Replacing Side Chains at a Helical Surface Rich in Arginine

The most distinctive feature of this site is a tryptophan, a broad aromatic side chain on a helical surface crowded with arginines. The target is a DUF1232 domain-containing protein from Alcanivorax, and the binder is a 93-residue minibinder. All the structures and binding outcomes described here are computed estimates, and only experiments could confirm them.

Target sequence: MPVNPFRVEARRRAGRILRSATATRWLVQAVFNRSDRFKARLGDTFADLILLASLLRDWVTGRYRTVPWGTLLTITGALVYFLMPLDAIPDPIVALGLLDDIAVISRTLKLTRTDLDRYQQWRNVQGEAGGENNE
Starting binder sequence: EPFDYRRVARRLLEKLEAGESFPDVFAEVRREVVRHPNRELGQAFKFELLDRVIDKFERNPNLSDEEVVKLGDEAFEKYLRFREGVREARAAQ

Predicted complex (target, then binder):
């Protein structure tokens, strides 16, 4: 199957971002700052997006470090891809291009399922699922 | 020969960062937009901005959370202004 050129570009930047705590913090904040715009349109996929961003946030802040590098790269690349430029159409809703993002998020969840399940177990034990900062 | 969206986006972003006036920068954008009206230019511009954001954070590892948000928001504001300029260039013909 041919690789989407924007996925390649996003994954390349993922490595650079992960090596910079400041850039990683920025990416996490950028995703959360846009969450209200996407909530109504992503449905169940929105919760998945937030899960991926939450793992990266807890990793970069040092709260959860037991994540393989390949998993971090896959998650970070998906988040960068999610923030890709809008289509040429100026309507912000159409220009968000969210259908391709849903497929990217779904594939990311499939590829990282074991590590995400372990993270969710850790987060639930911490009692943070319903009491995170943005809630 | 394929149109080099990344080179054009880099050139436009460099002009904006150098402080050239928006009318001058958008005059060049209008010519390129009319000839090549597709989303690849917008995507190239976002990646050029992303690279500059990553460069800044790599060079400044001790930024506060407030400074990180500010620099990231400034980069996105540049992207939004670029998009508005492209939209205006297409509408103005």
């Amino acid at each position: 199957m041919p690789v989407n050129p924007f996925r390649v570009e996003a994954r390349r930047r993922a490595g650079r971002i992960l090596r910079s705590a400041t850039a990683t913090r920025w990416l996490v904040q950028a995703v959360f700052n846009r969450s209200d715009r996407f909530k109504a349109r992503l449905g169940d996929t929105f919760a998945d997006l937030i899960l991926l961003a939450s793992l990266l946030r807890d990793w970069v802040t040092g709260r959860y470090r037991t994540v393989p590098w390949g998993t971090l790269l896959t998650i970070t690349g998906a988040l960068v891809y999610f923030l890709m430029p809008l289509d040429a159409i100026p309507d912000p809703i159409v220009a968000l291009g969210l259908l391709d993002d849903i497929a990217v998020i779904s594939r990311t969840l499939k590829l990282t399922r074991t590590d995400l399940d372990r993270y969710q177990q850790w987060r639930n034990v911490q009692g943070e699922a319903g009491g995170e900062n943005n809630e | 020969e394929p149109f080099d969206y990344r080179r054009v986006a880099r050139r436009l972003l460099e002009k904006l960062e150098a402080g050239e006036s928006f009318p001058d920068v958008f005059a060049e954008v209008r010519r390129e937009v009319v000839r090549h009206p597709n989303r690849e230019l917008g995507q190239a511009f976002k990646f050029e901005l992303l690279d500059r954001v990553i460069d800044k954070f790599e060079r400044n590892p001790n930024l506060s959370d407030e400074e990180v948000v500010k620099l990231g928001d400034e980069a996105f504001e540049k992207y939004l202004r670029f998009r508005e300029g492209v939209r205006e260039a297409r509408a103005a013909q």

The tryptophan is Trp26 of the target. Around it lie Arg13, Arg16, Arg25 and Arg34, and nearby a loop runs through Met84, Pro85 and Leu86. The binder met this surface mainly with its third and fourth helices. Asp51, Asp55 and Glu58 on helix 3 formed salt bridges with Arg16, while Leu50, Val53 and Phe57 on helix 3 and Val68 and Phe76 on helix 4 lay against Trp26. Each variant below was compared with the working design, meaning the best design so far, which at first was the starting binder.

The first variant combined Pro61Leu, Asp65His, Tyr79Leu and Arg90Asn. The predicted outcome of these replacements for engagement of the target was a large loss, so the starting binder remained the working design. In it, the backbone of Pro61, in the loop before helix 4, hydrogen-bonded to target Thr22, and Asp65 formed a salt bridge with target Arg25. Tyr79 and Arg90, both on helix 4, had no steady contact. The model could not place the variant reliably, so its new contacts cannot be read. Histidine lacks the negative charge that Asp65 offered Arg25, which may have contributed, but four changes made together cannot be told apart.

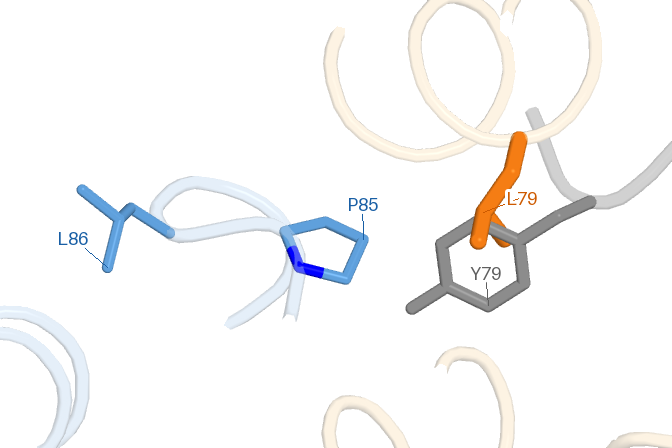
Close-up of Tyr79Leu near target residues Pro85 and Leu86, with the old side chain in gray, the new one in orange and the target in blue. The close-ups each come from a single predicted structure, whose polar contacts are dashed; the discussion ignores those that don't recur across predictions.

The next variant carried Arg39Lys, on helix 3. This replacement was expected to leave binding about as it was, and it was not carried forward. Arg39 had only grazed target Leu86, whereas Lys39 reached target Asp100 and formed a salt bridge with it. Elsewhere, Phe47 gained a contact with target Ala10 and Val68 lost one with target Arg25. Both side chains are long and positively charged, so the exchange was probably a mild one.

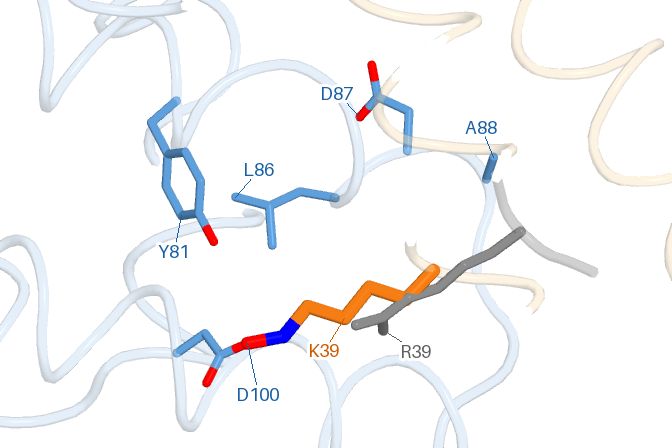
Close-up of Arg39Lys with target residues Leu86 and Asp100.

Asp51Tyr came next, in the middle of helix 3. Introducing it into the binder was predicted to lower affinity for the target by a large margin, and the working design stayed unchanged. Asp51 had formed salt bridges with both Arg13 and Arg16 of the target. Tyrosine is bulkier and carries no negative charge to pair with them, which probably explains the loss, although no dependable placement of the variant was available to show it.

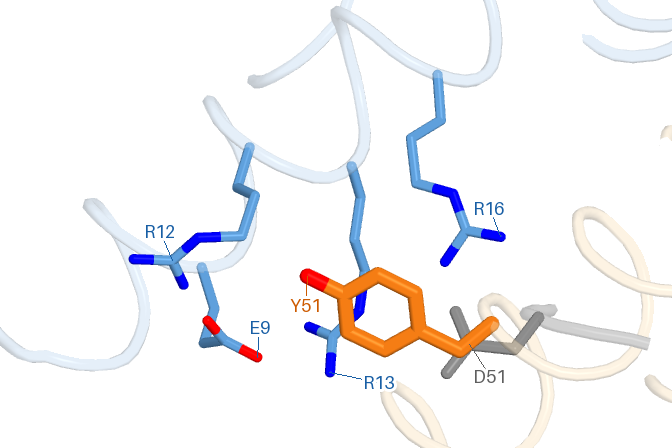
Close-up of Asp51Tyr with target residues Arg13 and Arg16.

Another variant joined Gln43Asp on helix 3 to Phe76Ala on helix 4. It was scored against the working design, and its predicted binding was judged equivalent, so neither replacement was kept. Asp43 still lay against target Phe6, as Gln43 had. Phe76 had covered target Trp26 and Arg34, while the much smaller Ala76 only brushed Arg34. Phe47 gained target Ala10, and Val68 lost target Arg25. The contacts do not say why so much lost surface at position 76 cost so little.

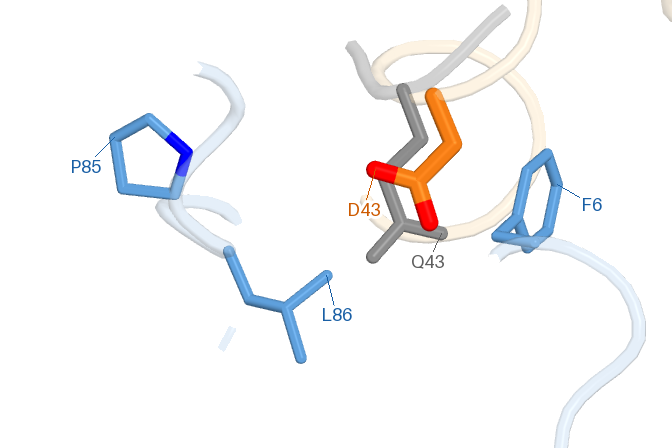
Close-up of Gln43Asp with target residues Phe6, Pro85 and Leu86.

The following variant held Asp51Arg, Phe57Tyr, Asp65Glu and Gly72Pro. For this variant, predicted binding to the target probably deteriorated, and by a large margin, so the working design stood. Asp51 had paired with target Arg13 and Arg16, Phe57 had rested on target Thr22, Ala23 and Trp26, Asp65 had paired with target Arg25, and Gly72 had come only lightly near Trp26. None of the new contacts could be modelled with confidence. Arginine at position 51 would set positive charge against positive charge, a likely handicap, but the other three changes may have mattered as well.

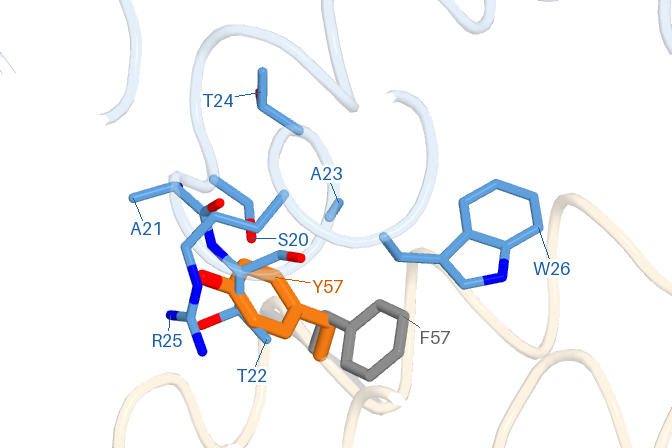
Close-up of Phe57Tyr, laid onto the earlier design's pose, with target residues Thr22, Ala23 and Trp26.

Gly42Leu and Phe47Arg, both on helix 3, were then introduced together. With both in the binder, binding to the target was predicted to improve, and this variant became the working design. Gly42 had made no steady contact, whereas Leu42 settled against target Leu86. Phe47 had touched Phe6, Glu9, Arg13 and Met84 of the target; Arg47 kept Phe6 and Arg13 and formed a salt bridge with Glu9, though its charge also sat close to that of Arg13. Tyr79 newly reached Met84, and its side chain hydrogen-bonded to the backbone of Pro85. The greasy contact between Leu42 and Leu86 is one plausible source of the gain, but the pair was never separated.

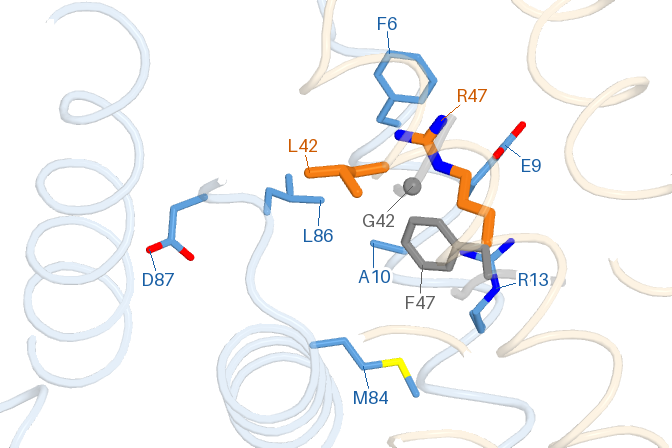
Close-up of Gly42Leu and Phe47Arg with target residues Glu9, Arg13 and Leu86.

Glu58Phe followed, toward the end of helix 3. The predicted outcome of this replacement for engagement of the target was a large loss, and it was dropped. Glu58 had formed a salt bridge with target Arg16. Phenylalanine has no charge to offer in return, which probably accounts for much of the loss, though the variant's own contacts could not be resolved.

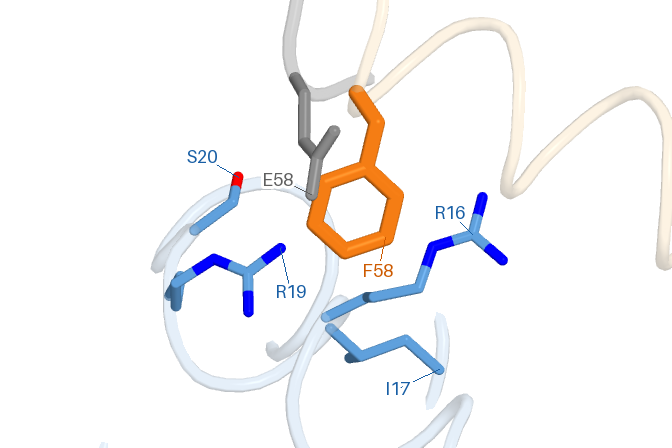
Close-up of Glu58Phe with target residues Arg16 and Ile17.

The next variant combined Lys46Arg and Glu58Asp on helix 3 with Ala75Thr and Phe76Lys on helix 4. Together they were expected to weaken binding severely, and the working design was kept. The side chain of Lys46 had hydrogen-bonded to the backbone of target Met84 and lain against that residue; Glu58 had paired with Arg16; Ala75 had come only slightly near Met84; and Phe76 had covered Arg34 and Leu83. The modelled variant was too uncertain to show what replaced these contacts. Lysine at position 76 would bring a positive charge toward Arg34, a probable drawback, but no single change can be blamed.

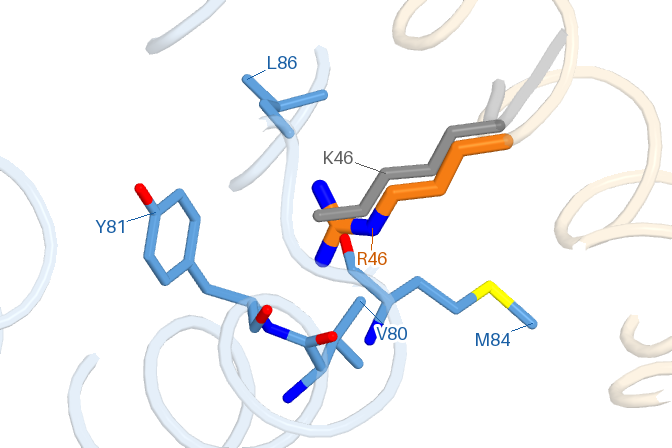
Close-up of Lys46Arg, laid onto the earlier design's pose, with target residues Val80 and Met84.

Position 47 was revisited with Arg47Asp. Introducing this replacement was predicted to raise the binder's affinity for the target, and it was carried forward. Arg47 had paired with target Glu9 while sitting near the like charge of Arg13. Asp47 reversed the arrangement, forming a salt bridge with Arg13 and lying near the like charge of Glu9. Gaining a partner for Arg13 probably outweighed losing the one for Glu9.

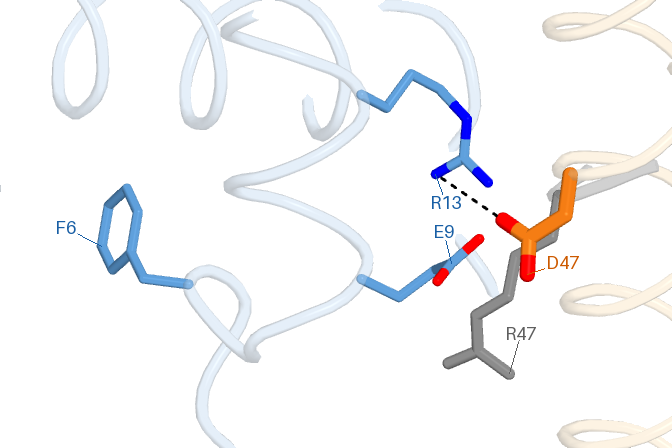
Close-up of Arg47Asp with target residues Glu9 and Arg13.

Phe76Ile, on helix 4, was tried alone. The variant was scored against the working design, and its predicted binding was judged better, so it became the new working design. Ile76 kept Trp26, Arg34, Leu83 and Met84 of the target and gave up only Ala30. Val68 gained Thr22, and both Tyr79 and Arg83 gained Pro85, while the backbone hydrogen bond from Pro61 to Thr22 disappeared. Isoleucine is smaller but still nonpolar, which fits the contacts it kept; they do not clearly explain why it did better.

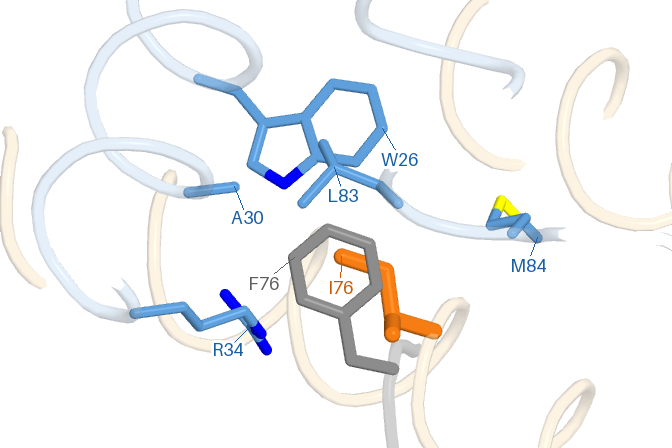
Close-up of Phe76Ile with target residues Trp26, Arg34, Leu83 and Met84.

Asp73Asn and Tyr79Phe, both on helix 4, were paired next. For this variant, predicted binding to the target probably persisted about unchanged, and neither replacement was kept. Asp73 had formed a salt bridge with target Arg34, whereas Asn73 only skimmed Trp26, Ala30 and Arg34. Phe79 gave up the hydrogen bond to the backbone of Pro85 but stayed against Met84 and Pro85 and added Leu86. One change may have offset the other, though the result cannot show it.

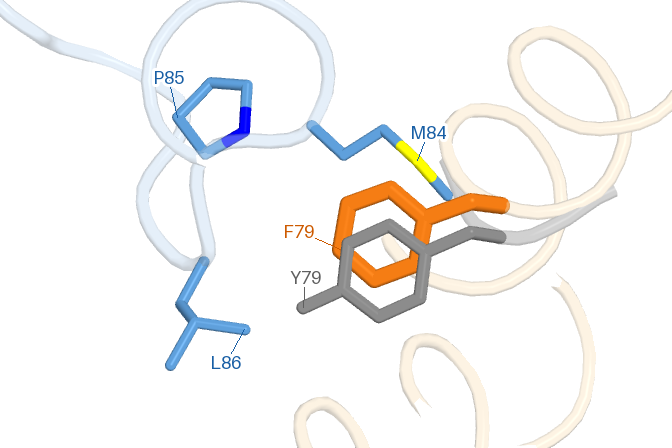
Close-up of Tyr79Phe with target residues Met84, Pro85 and Leu86.

A further variant carried Glu40Val on helix 3 and Arg83Lys on helix 4. With these in the binder, binding to the target was predicted to stay about the same, and the working design did not change. Glu40 had hardly met target Phe6, and Val40 met nothing steadily. Lys83 kept the side-chain hydrogen bonds to the backbone of Pro85 and Asp87 and formed a salt bridge with Asp87. Retaining the positive charge at position 83 probably kept that end of the interface much as it was.

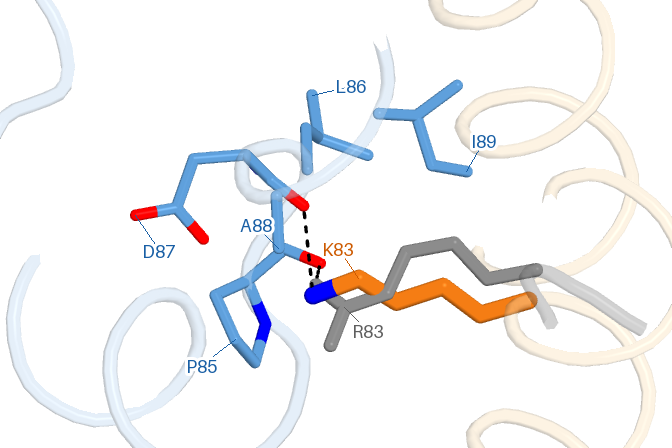
Close-up of Arg83Lys with target residues Pro85, Asp87 and Ala88.

Ile54Leu, on helix 3, was then tested alone. Its predicted outcome for engagement of the target was no real change, and isoleucine stayed. Ile54 had lain against Arg13, Arg16 and Ile17 of the target; Leu54 kept the last two. The side chains are similar in size and both nonpolar, which probably explains the close result.

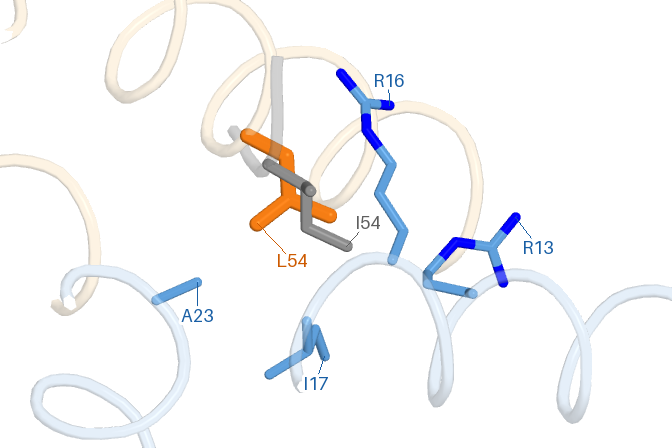
Close-up of Ile54Leu with target residues Arg13, Arg16 and Ile17.

Four replacements came together next: Lys46Gln and Val53Leu on helix 3, and Val69Phe and Tyr79Phe on helix 4. They were expected to improve binding, and all four were carried forward. Gln46 kept the side-chain hydrogen bond to the backbone of Met84, added one to Arg13 and touched Val80. Val53 had lacked a steady contact in the working design, whereas Leu53 met Trp26. Phe69 kept Gln29 and added Trp26, and Phe79 lay against Met84, Pro85 and Leu86. Asp51 lost its salt bridge with Arg13, and Ile54 its contact with the same residue. Wider nonpolar cover over Trp26 may have helped, but the gain belongs to the group.

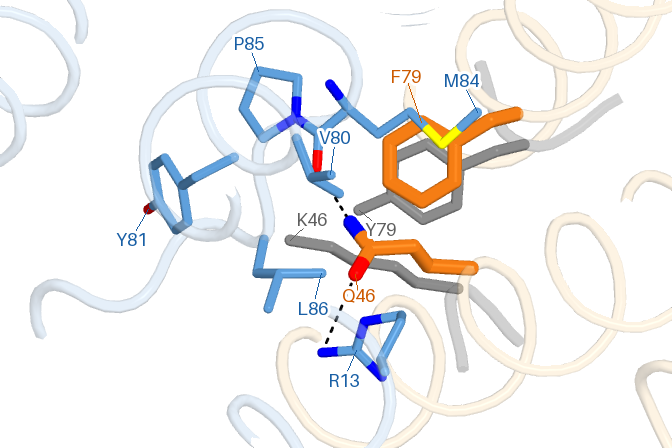
Close-up of Lys46Gln and Tyr79Phe with target residues Arg13, Met84, Pro85 and Leu86.

Ile54Gln returned to a position already tested. Introducing it was predicted to lower the binder's affinity for the target by a large margin, so isoleucine stayed again. Gln54 gained a hydrogen bond to Arg13 and still touched Arg16, but it lost Ile17, and Leu42 lost Leu86. A polar side chain is probably a poor substitute beside Ile17, where nonpolar leucine had been tolerated.

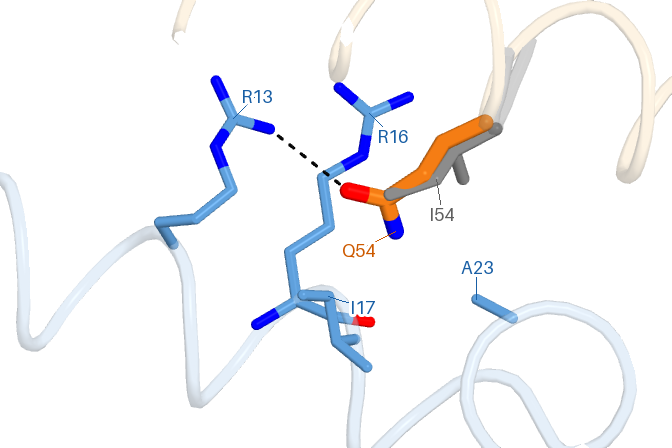
Close-up of Ile54Gln with target residues Arg13, Arg16 and Ile17.

Asp47Asn was the last variant. Scored against the working design, its predicted binding was judged equivalent, so aspartate remained. Asn47 exchanged the salt bridge with Arg13 for a hydrogen bond and removed the like charge near Glu9. Those two effects may have roughly cancelled.

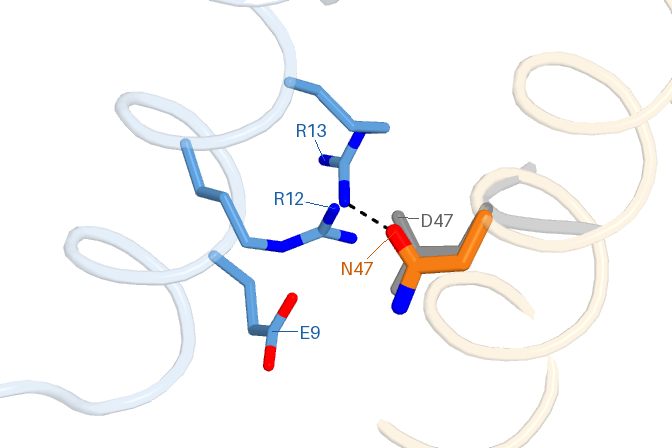
Close-up of Asp47Asn with target residues Glu9 and Arg13.

The best design overall was therefore the one that gained Lys46Gln, Val53Leu, Val69Phe and Tyr79Phe on top of Gly42Leu, Phe47Asp and Phe76Ile. It was predicted to bind far better than the starting binder.

Final binder sequence: EPFDYRRVARRLLEKLEAGESFPDVFAEVRREVVRHPNRELLQAFQDELLDRLIDKFERNPNLSDEEVFKLGDEAIEKFLRFREGVREARAAQ

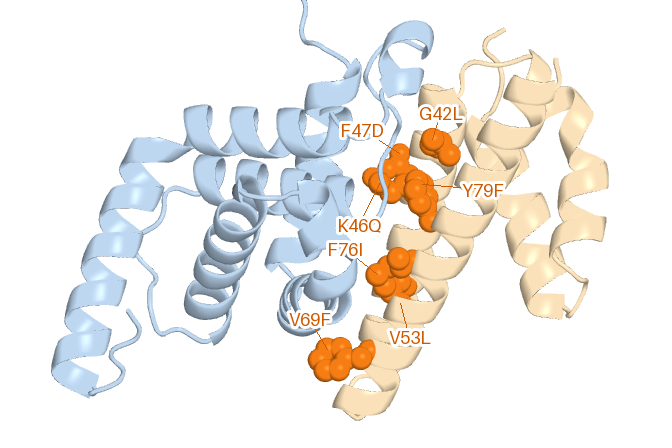
The whole final complex, with the target in pale blue, the binder in pale orange and the side chains that differ from the start shown as orange spheres.

What the predictions favor for this target is acid facing its arginines and nonpolar surface over Trp26 and the nearby loop. On helix 3, Asp51, Asp55 and Glu58 all paired with Arg16 in the final model. Uncharged aromatic replacements at 51 and 58 were each predicted to be very costly, while Asp55 was never varied. Position 47 favored a polar partner for Arg13, with aspartate and asparagine about equal. Position 54 called for a nonpolar side chain: isoleucine or leucine, not glutamine. On helix 4, isoleucine was favored over phenylalanine at position 76, and lysine there appeared only in a failed group. Leucine at 42 and 53, glutamine at 46 and phenylalanine at 69 and 79 look promising, with Trp26 and the stretch from Met84 to Leu86 as their main neighbors, but their separate contributions remain unknown. The changes to avoid are those that strip acids from Arg16 or put a polar group beside Ile17; placing positive charge near Arg13, Arg16 or Arg34 is also a likely risk.